# Mutating a minibinder against a fungal Arf GTPase activating protein

Target, a fungal Arf GTPase activating protein: MSNKELTKQEITDVFKKLKAARRENKACFDCGAKNPTWSSVTFGVYLCLDCSAVHRNMGVHITFESNRSVVLDSWTVDQLRIMKVSGNANAAEWFRAHGTGNYKDAKAKYTSSAGVKYRVRIKRLCVGVS

Starting binder: MSLEELDERFDRLADRIRRYVKNSELREFVEYVFDRMRRTARRYGPEERRNLLRGYIAILEDILRSVRRRGDRGPRDLFQ

Predicted starting complex, target first:
């Protein structure tokens, strides 16, 4: 029901606000590369192209975040809510609090108990944001 | 799947995407993405490269789905 697609300008404005509010969203969550243009909606984090490929290989849901490509910006309200309630800083705090904050192996980190629980947590938070 | 089969699938997906992206600015963007993927994959050994190419192929399939949905509108709104 909240899966209405947004216009390109609406999507661009949302990501501009999210990245302006939290500088952590301006770097890849996994490797620190600047100006990530991809994301994992499953964990609500911003990723560079190479790290997003790693996530796709693990079977987790990813989608494109690009404020420069009309063709690649297909976002629903629900997906943007996940990015709003999560983001790189909140995800980093969660993984750190659960003993996995400095994992270098992405598969180990995201398939861990902490990773599984985080996916459930951010989905529950999105329902509360209606 | 062998590296050769993965490379061939990558190339076929890239070609299909090109058929839907006629606008020069968007074309430059997708070509940058294809080049970035190929250059990154070449930096790794066979096992890591296979894993990376599978992920890239999944991303290209997502891109293809997006451009097919939008490509029928034509490039007139986005320049030649």
């Amino acid at each position: 029901m909240s899966n209405k697609e947004l216009t390109k300008q609406e999507i661009t404005d949302v990501f501009k606000k999210l990245k302006a509010a939290r500088r952590e969203n301006k770097a890849c969550f996994d490797c620190g590369a600047k100006n990530p243009t991809w994301s994992s909606v499953t964990f609500g984090v911003y990723l560079c192209l190479d790290c997003s490929a790693v996530h796709r290989n693990m079977g987790v849901h990813i989608t494109f975040e690009s404020n420069r490509s009309v063709v690649l910006d297909s976002w629903t309200v629900d997906q943007l809510r996940i990015m709003k309630v999560s983001g790189n800083a909140n995800a980093a705090e969660w993984f750190r609090a659960h003993g996995t904050g400095n994992y270098k192996d992405a598969k180990a980190k995201y398939t861990s108990s902490a990773g599984v629980k985080y996916r459930v947590r951010i989905k529950r938070l999105c329902v509360g944001v209606s | 799947m062998s590296l050769e089969e993965l490379d061939e699938r990558f190339d076929r997906l890239a070609d299909r995407i090109r058929r839907y992206v006629k606008n020069s600015e968007l074309r430059e963007f997708v070509e940058y993405v294809f080049d970035r993927m190929r250059r990154t994959a070449r930096r790794y050994g066979p096992e890591e490269r296979r894993n990376l190419l599978r992920g890239y192929i999944a991303i290209l399939e997502d891109i293809l789905r997006s451009v097919r949905r939008r490509g029928d509108r034509g490039p007139r709104d986005l320049f030649q």

Nothing here is measured in a lab: every structure and every effect is a computer prediction.

## Around target Asp50 and Val71

The first variant is p.Thr40His + p.Ile63Ala + p.Ser66Ile. In the starting binder, our baseline, Thr40 (helix 2) rests against target Asp50. On helix 3, Ile63 meets target Trp38, Phe64 and Leu72, while Ser66 grazes target Val71.

Binding with this trio is predicted to worsen greatly. The binder can no longer be placed reliably. Crowding at Asp50 or lost hydrophobic contact could be responsible, but the mutations cannot be judged separately.

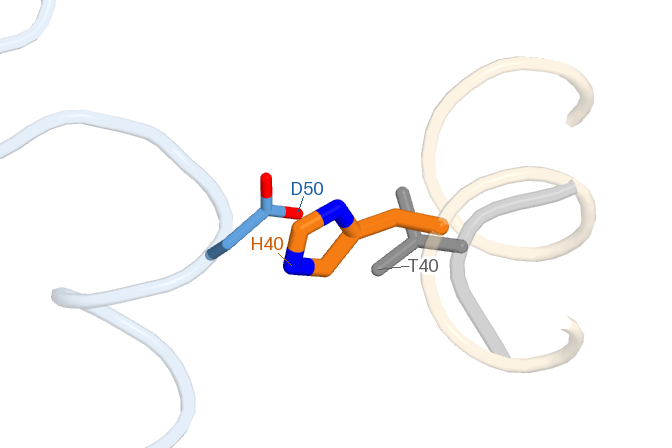
Close-up of p.Thr40His by target Asp50, with the old side chain gray, the new one orange and target residues blue. Only one of the repeated predictions is pictured each time, with dashes for its possible hydrogen bonds; the text goes by what most predictions agree on, which may be fewer bonds.

Next, p.Leu26Ile alters a helix 2 leucine that leans on target Val71. Introduced into this binder, it is a predicted improvement and becomes the baseline. Isoleucine stays hydrophobic but branches closer to the backbone. It only brushes target Val71 and Leu72, so the contacts do not explain the gain.

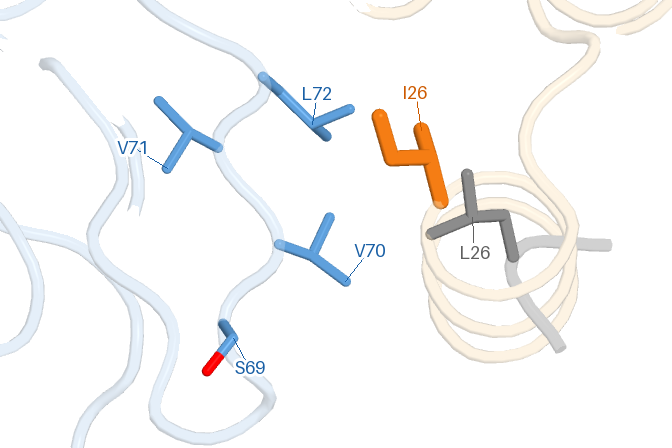
Position 26 with p.Leu26Ile, beside target Ser69, Val70, Val71 and Leu72.

With p.Thr40Val, the threonine against target Asp50 trades its hydroxyl for a methyl group. Predicted affinity is flagged as sharply down, and the binder's placement becomes uncertain. Since the two side chains are nearly the same size, the likely cause is chemical: a carboxylate prefers a neighbor that can donate a hydrogen bond.

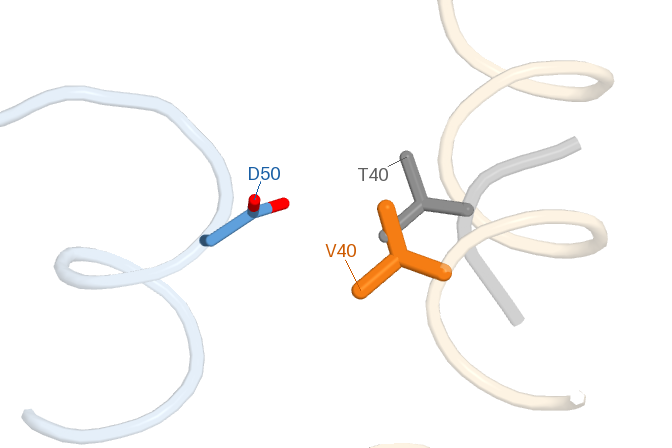
Close-up of p.Thr40Val next to target Asp50.

## The middle of binder helix 3

The mutation p.Ile59Lys replaces a side chain nestled among target Trp38, Ser52, Ala53, Arg56 and Ile62. Adding it should make binding much weaker. Lysine keeps only the contacts with Trp38 and Ser52. A flexible, positive side chain probably suits this partly hydrophobic pocket poorly, especially beside the target's arginine.

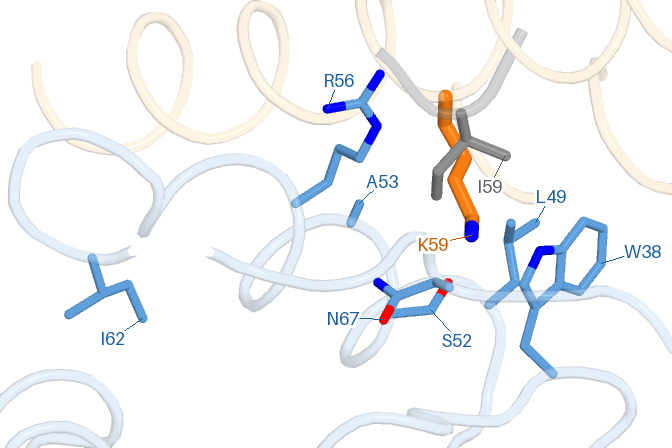
The p.Ile59Lys site among target Trp38, Leu49, Ser52, Ala53, Arg56, Ile62 and Asn67.

Consider p.Ala14Tyr + p.Tyr56Phe + p.Asp62Ser. Binder Ala14, on helix 1, has no consistent partner on the target. Binder Tyr56 hydrogen-bonds to target Asp50 and lies against Ala53, while binder Asp62 forms a salt bridge with target Arg56.

Binding with this combination is expected to worsen greatly, and no dependable arrangement emerges. Phenylalanine lacks the hydroxyl and serine lacks the charge, so two polar links are removed at once. Either loss could matter, as could the added bulk at position 14.

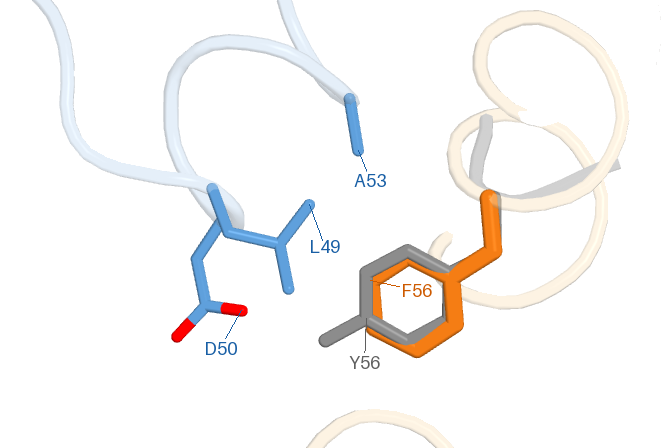
A view of p.Tyr56Phe near target Leu49, Asp50 and Ala53, with the variant laid onto the earlier design's pose.

In p.Ile59Thr, the isoleucine in the pocket by target Trp38 gives way to a smaller branched residue. Introduced into this binder, it is a major predicted setback, leaving the complex poorly defined. Branching alone seems insufficient: the pocket probably needs isoleucine's nonpolar bulk.

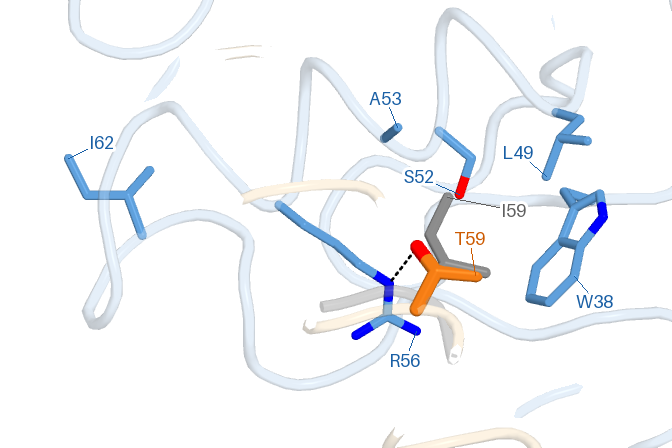
Close-up of p.Ile59Thr with target Trp38, Leu49, Ser52, Ala53, Arg56 and Ile62.

## The target's loop and Arg56

The variant p.Phe29Gln changes a helix 2 ring that sits against target Phe64 and Leu72. Computed affinity is flagged as down. Glutamine merely skims target Ser66 and Arg68, suggesting that a polar amide cannot replace the ring on this hydrophobic patch.

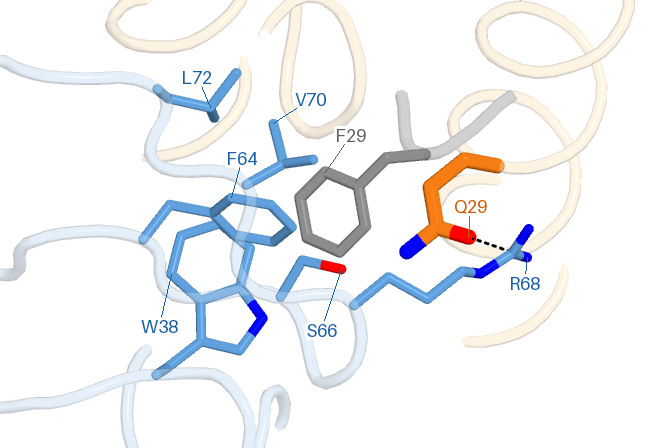
The p.Phe29Gln site with target Trp38, Phe64, Ser66, Arg68, Val70 and Leu72.

Now take p.Asp62Asn + p.Arg69Lys + p.Leu78Phe. Binder Asp62 pairs with target Arg56, binder Arg69 lightly touches target Ser74, and Leu78 on helix 4 has no regular contact with the target.

Adding these mutations should make binding much weaker. Asn62 only grazes target Arg56, Asn67 and Asp73. Lys69 gains a salt bridge with target Glu5, and Phe78 remains uninvolved. Losing the charge opposite Arg56 is a plausible cause, though it is not tested alone.

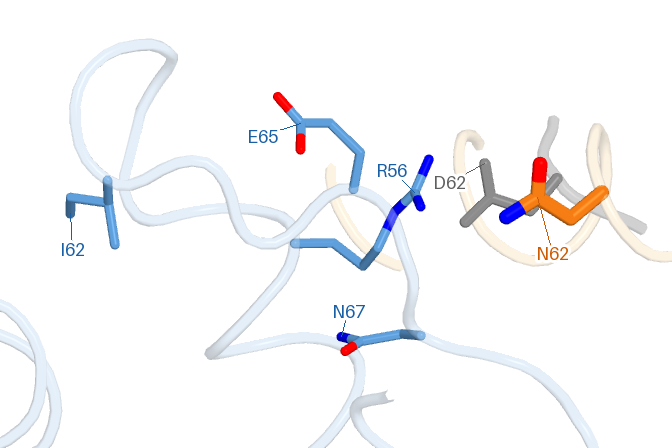
Close-up of p.Asp62Asn with target Arg56, Ile62, Glu65 and Asn67.

## Along the target helix from Leu49 to Asn57

In p.Tyr32Glu + p.Arg36Gln + p.Leu52Met, binder Tyr32 on helix 2 starts without a stable target partner. Nearby Arg36 lies against target Leu49 and forms a salt bridge with Asp50. Binder Leu52, on helix 3, just reaches target Ala53.

Binding with this set is predicted to improve, and it becomes the baseline. Glu32 has no stable partner either, Gln36 keeps Leu49 but gives up the salt bridge, and Met52 brushes target Asp50, Ala53 and Val54. Elsewhere, binder Phe29 gains contact with target Arg68, and binder Arg70 hydrogen-bonds to the backbone of target Val71. No single mutation can be credited, but that salt bridge appears dispensable in this combination.

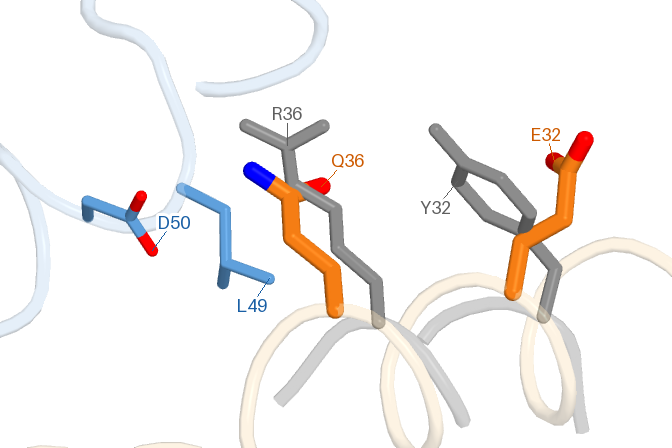
The mutations p.Arg36Gln and p.Tyr32Glu, shown with target Leu49 and Asp50.

The mutation p.Ala58Ser adds a hydroxyl to a helix 3 alanine touching target Arg56. Introduced into this binder, it is a predicted setback. Serine keeps the contact and adds a hydrogen bond to Arg56, and binder Phe29 picks up target Phe64. However, the salt bridge between binder Glu25 and target Lys8 disappears. The new bond may not repay that loss, or the cost of stripping water from a hydroxyl.

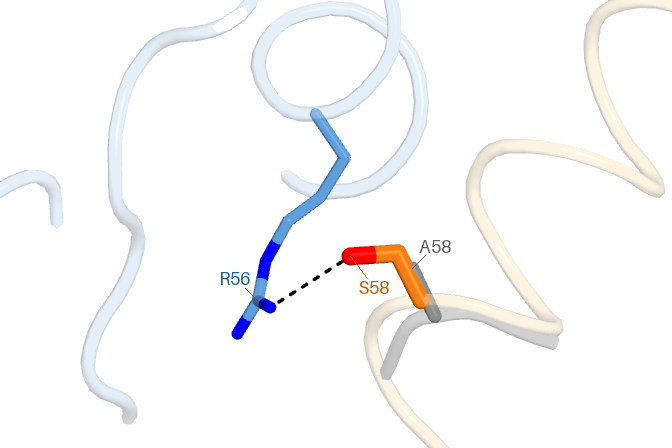
Close-up of p.Ala58Ser beside target Arg56.

With p.Ile59Ser, we revisit the binder isoleucine, currently touching target Trp38, Ser52, Ala53 and Arg56. Predicted affinity is flagged as far down, with no trustworthy placement of the binder. Lysine, threonine and serine differ widely in size but are all more polar than isoleucine, which points to a need for hydrophobic filling.

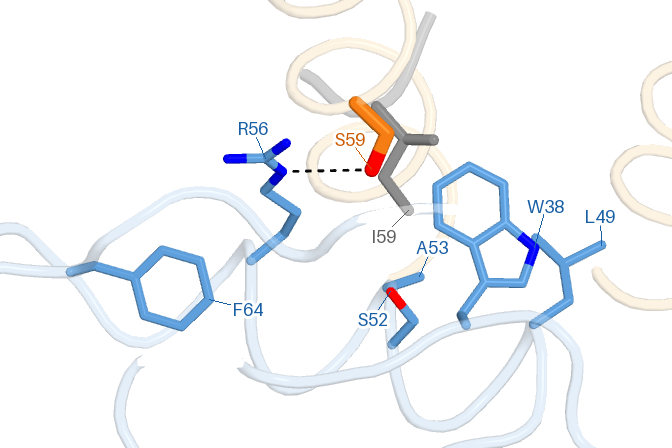
The p.Ile59Ser site among target Trp38, Leu49, Ser52, Ala53, Arg56 and Phe64.

Next comes p.Thr40Ser + p.Asn51Glu. In the current baseline, Thr40 both touches and hydrogen-bonds to target Asp50. Binder Asn51, on helix 3, has a backbone hydrogen bond with target Asn57.

Adding this pair should make binding much tighter, and it becomes the baseline. Ser40 and Glu51 preserve both hydrogen bonds. Binder Tyr44, in a loop, gains another to Asp50, while binder Phe29 loses target Arg68. Serine keeps the hydroxyl that valine and histidine lack, and its smaller size may let Tyr44 approach. Glu51 could also contribute.

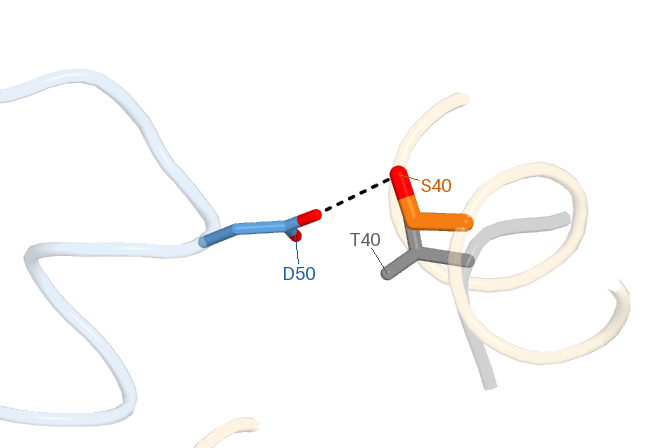
Close-up of p.Thr40Ser next to target Asp50.

## Beside target Val71 and Trp38

The variant p.Ile26Leu + p.Val33Ile changes two helix 2 residues. Binder Ile26 now lies along target Ser69, Val70 and Val71, and binder Val33 touches target Trp38. Binding with the pair is predicted to hold, so the baseline stays. Leu26 retains only Val71, and Ile33 meets target Phe64 instead of Trp38. Both swaps preserve hydrophobic contact, which may be enough.

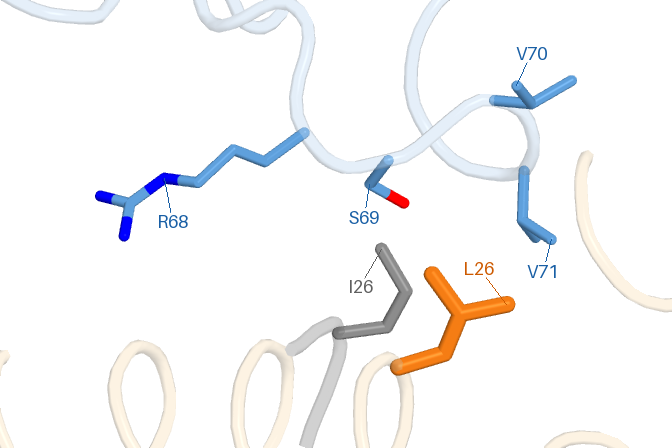
Close-up of p.Ile26Leu, from the double mutant, with target Arg68, Ser69, Val70 and Val71.

On its own, p.Ile26Leu replaces that same isoleucine along target Ser69 to Val71. Introduced into this binder, it is predicted to be neutral, and the baseline keeps Ile26. Leucine again contacts just Val71. This implies that p.Val33Ile has little effect too, and that isoleucine's earlier advantage depends on the surrounding sequence.

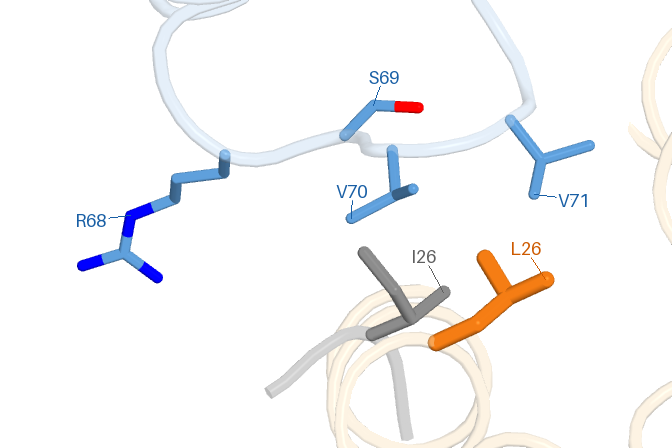
The single mutation p.Ile26Leu with target Arg68, Ser69, Val70 and Val71.

In p.Arg19Tyr + p.Arg70Leu, binder Arg19 on helix 1 has no lasting target contact, whereas Arg70 on helix 3 rests on target Val71. Computed affinity is flagged as down. Tyr19 stays uninvolved, and Leu70 only skims target Leu72. Leucine may lack the reach to cover Val71, although an indirect effect of Tyr19 remains possible.

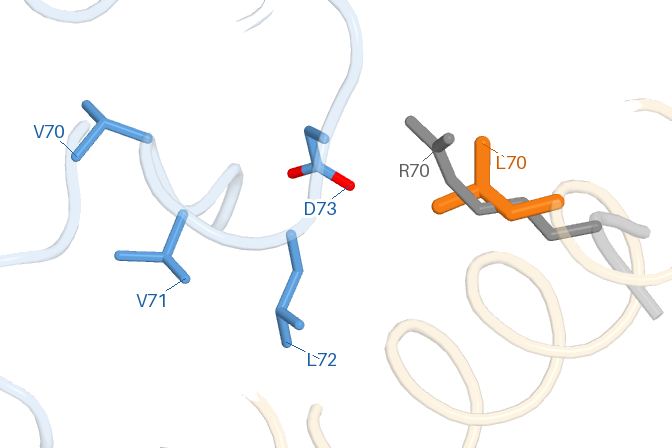
Close-up of p.Arg70Leu with target Val70, Val71, Leu72 and Asp73.

## Binder positions 62 to 65

The combination p.Asp62Leu + p.Ile63Phe replaces the binder aspartate paired with target Arg56 and the isoleucine touching target Leu72. Adding it should make binding much weaker.

Leu62 lies against Arg56 without a salt bridge, and Phe63 reaches target Trp38 as well as Leu72. Binder Ser66 gains a hydrogen bond to the backbone of Leu72, binder Phe79 meets target Val71, and binder Phe29 loses target Ser66. The extra contacts probably cannot offset the missing charge pair, though the larger ring may also fit badly.

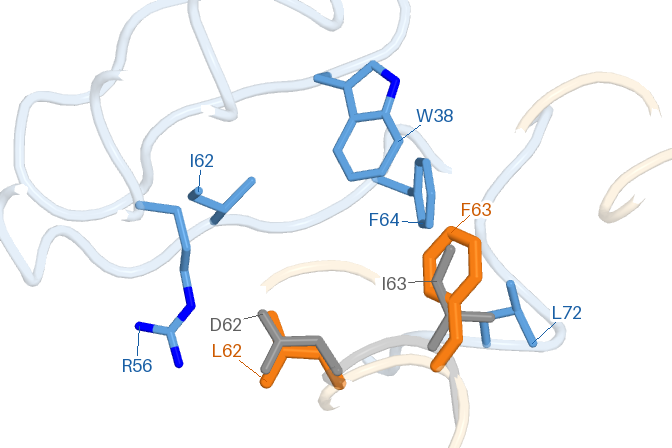
The mutations p.Ile63Phe and p.Asp62Leu with target Trp38, Arg56, Ile62, Phe64 and Leu72.

With p.Ile63Gly + p.Arg65Lys, the binder changes Ile63, against target Leu72, and Arg65, which sits near the like charge of target Arg56. Binding with this pair is predicted to worsen. Neither new residue keeps a consistent target contact. Binder Tyr56 gains target Leu49, while binder Phe29 loses target Ser66. Glycine removes hydrophobic surface and tends to destabilize helices, which may outweigh any relief from repulsion.

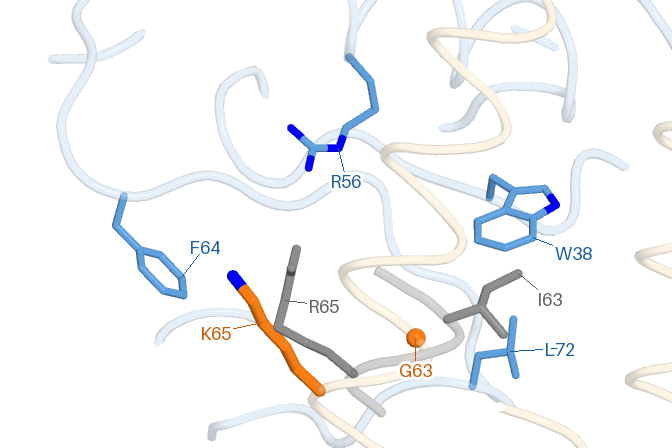
Close-up of p.Ile63Gly and p.Arg65Lys with target Trp38, Arg56, Phe64 and Leu72.

## The interface as a whole

The best design carries p.Leu26Ile + p.Tyr32Glu + p.Arg36Gln + p.Thr40Ser + p.Asn51Glu + p.Leu52Met. Its interface is modelled with confidence, and it is predicted to bind far better than the starting binder.

Final binder: MSLEELDERFDRLADRIRRYVKNSEIREFVEEVFDQMRRSARRYGPEERREMLRGYIAILEDILRSVRRRGDRGPRDLFQ

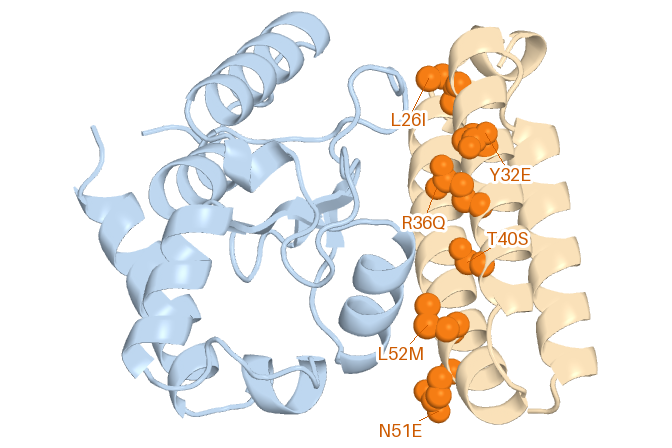
The final complex, with the target pale blue, the binder pale orange and side chains that differ from the start as orange spheres.

The predictions favor a hydrophobic center on binder helices 2 and 3. Ile59, in the pocket by target Trp38, has the clearest support, with Phe29 and, less certainly, Ile63 covering target Leu72. Binder position 26 accepts isoleucine or leucine against target Val71, and position 33 appears to accept valine or isoleucine.

Around that center, they favor specific polar partners. Target Asp50 takes hydroxyls from binder Ser40, Tyr44 and Tyr56. Target Arg56 appears to want the negative charge of binder Asp62: every variant lacking it fares far worse, though each carries other mutations too. Binder Ala58 is preferred over serine, and Arg70 is probably worth keeping beside target Val71.

The predictions argue against polar residues at binder positions 59 and 29, and against removing the hydroxyl at position 40. They also caution against choosing a mutation just because it adds a contact, since several variants gain a hydrogen bond or salt bridge and still lose predicted affinity.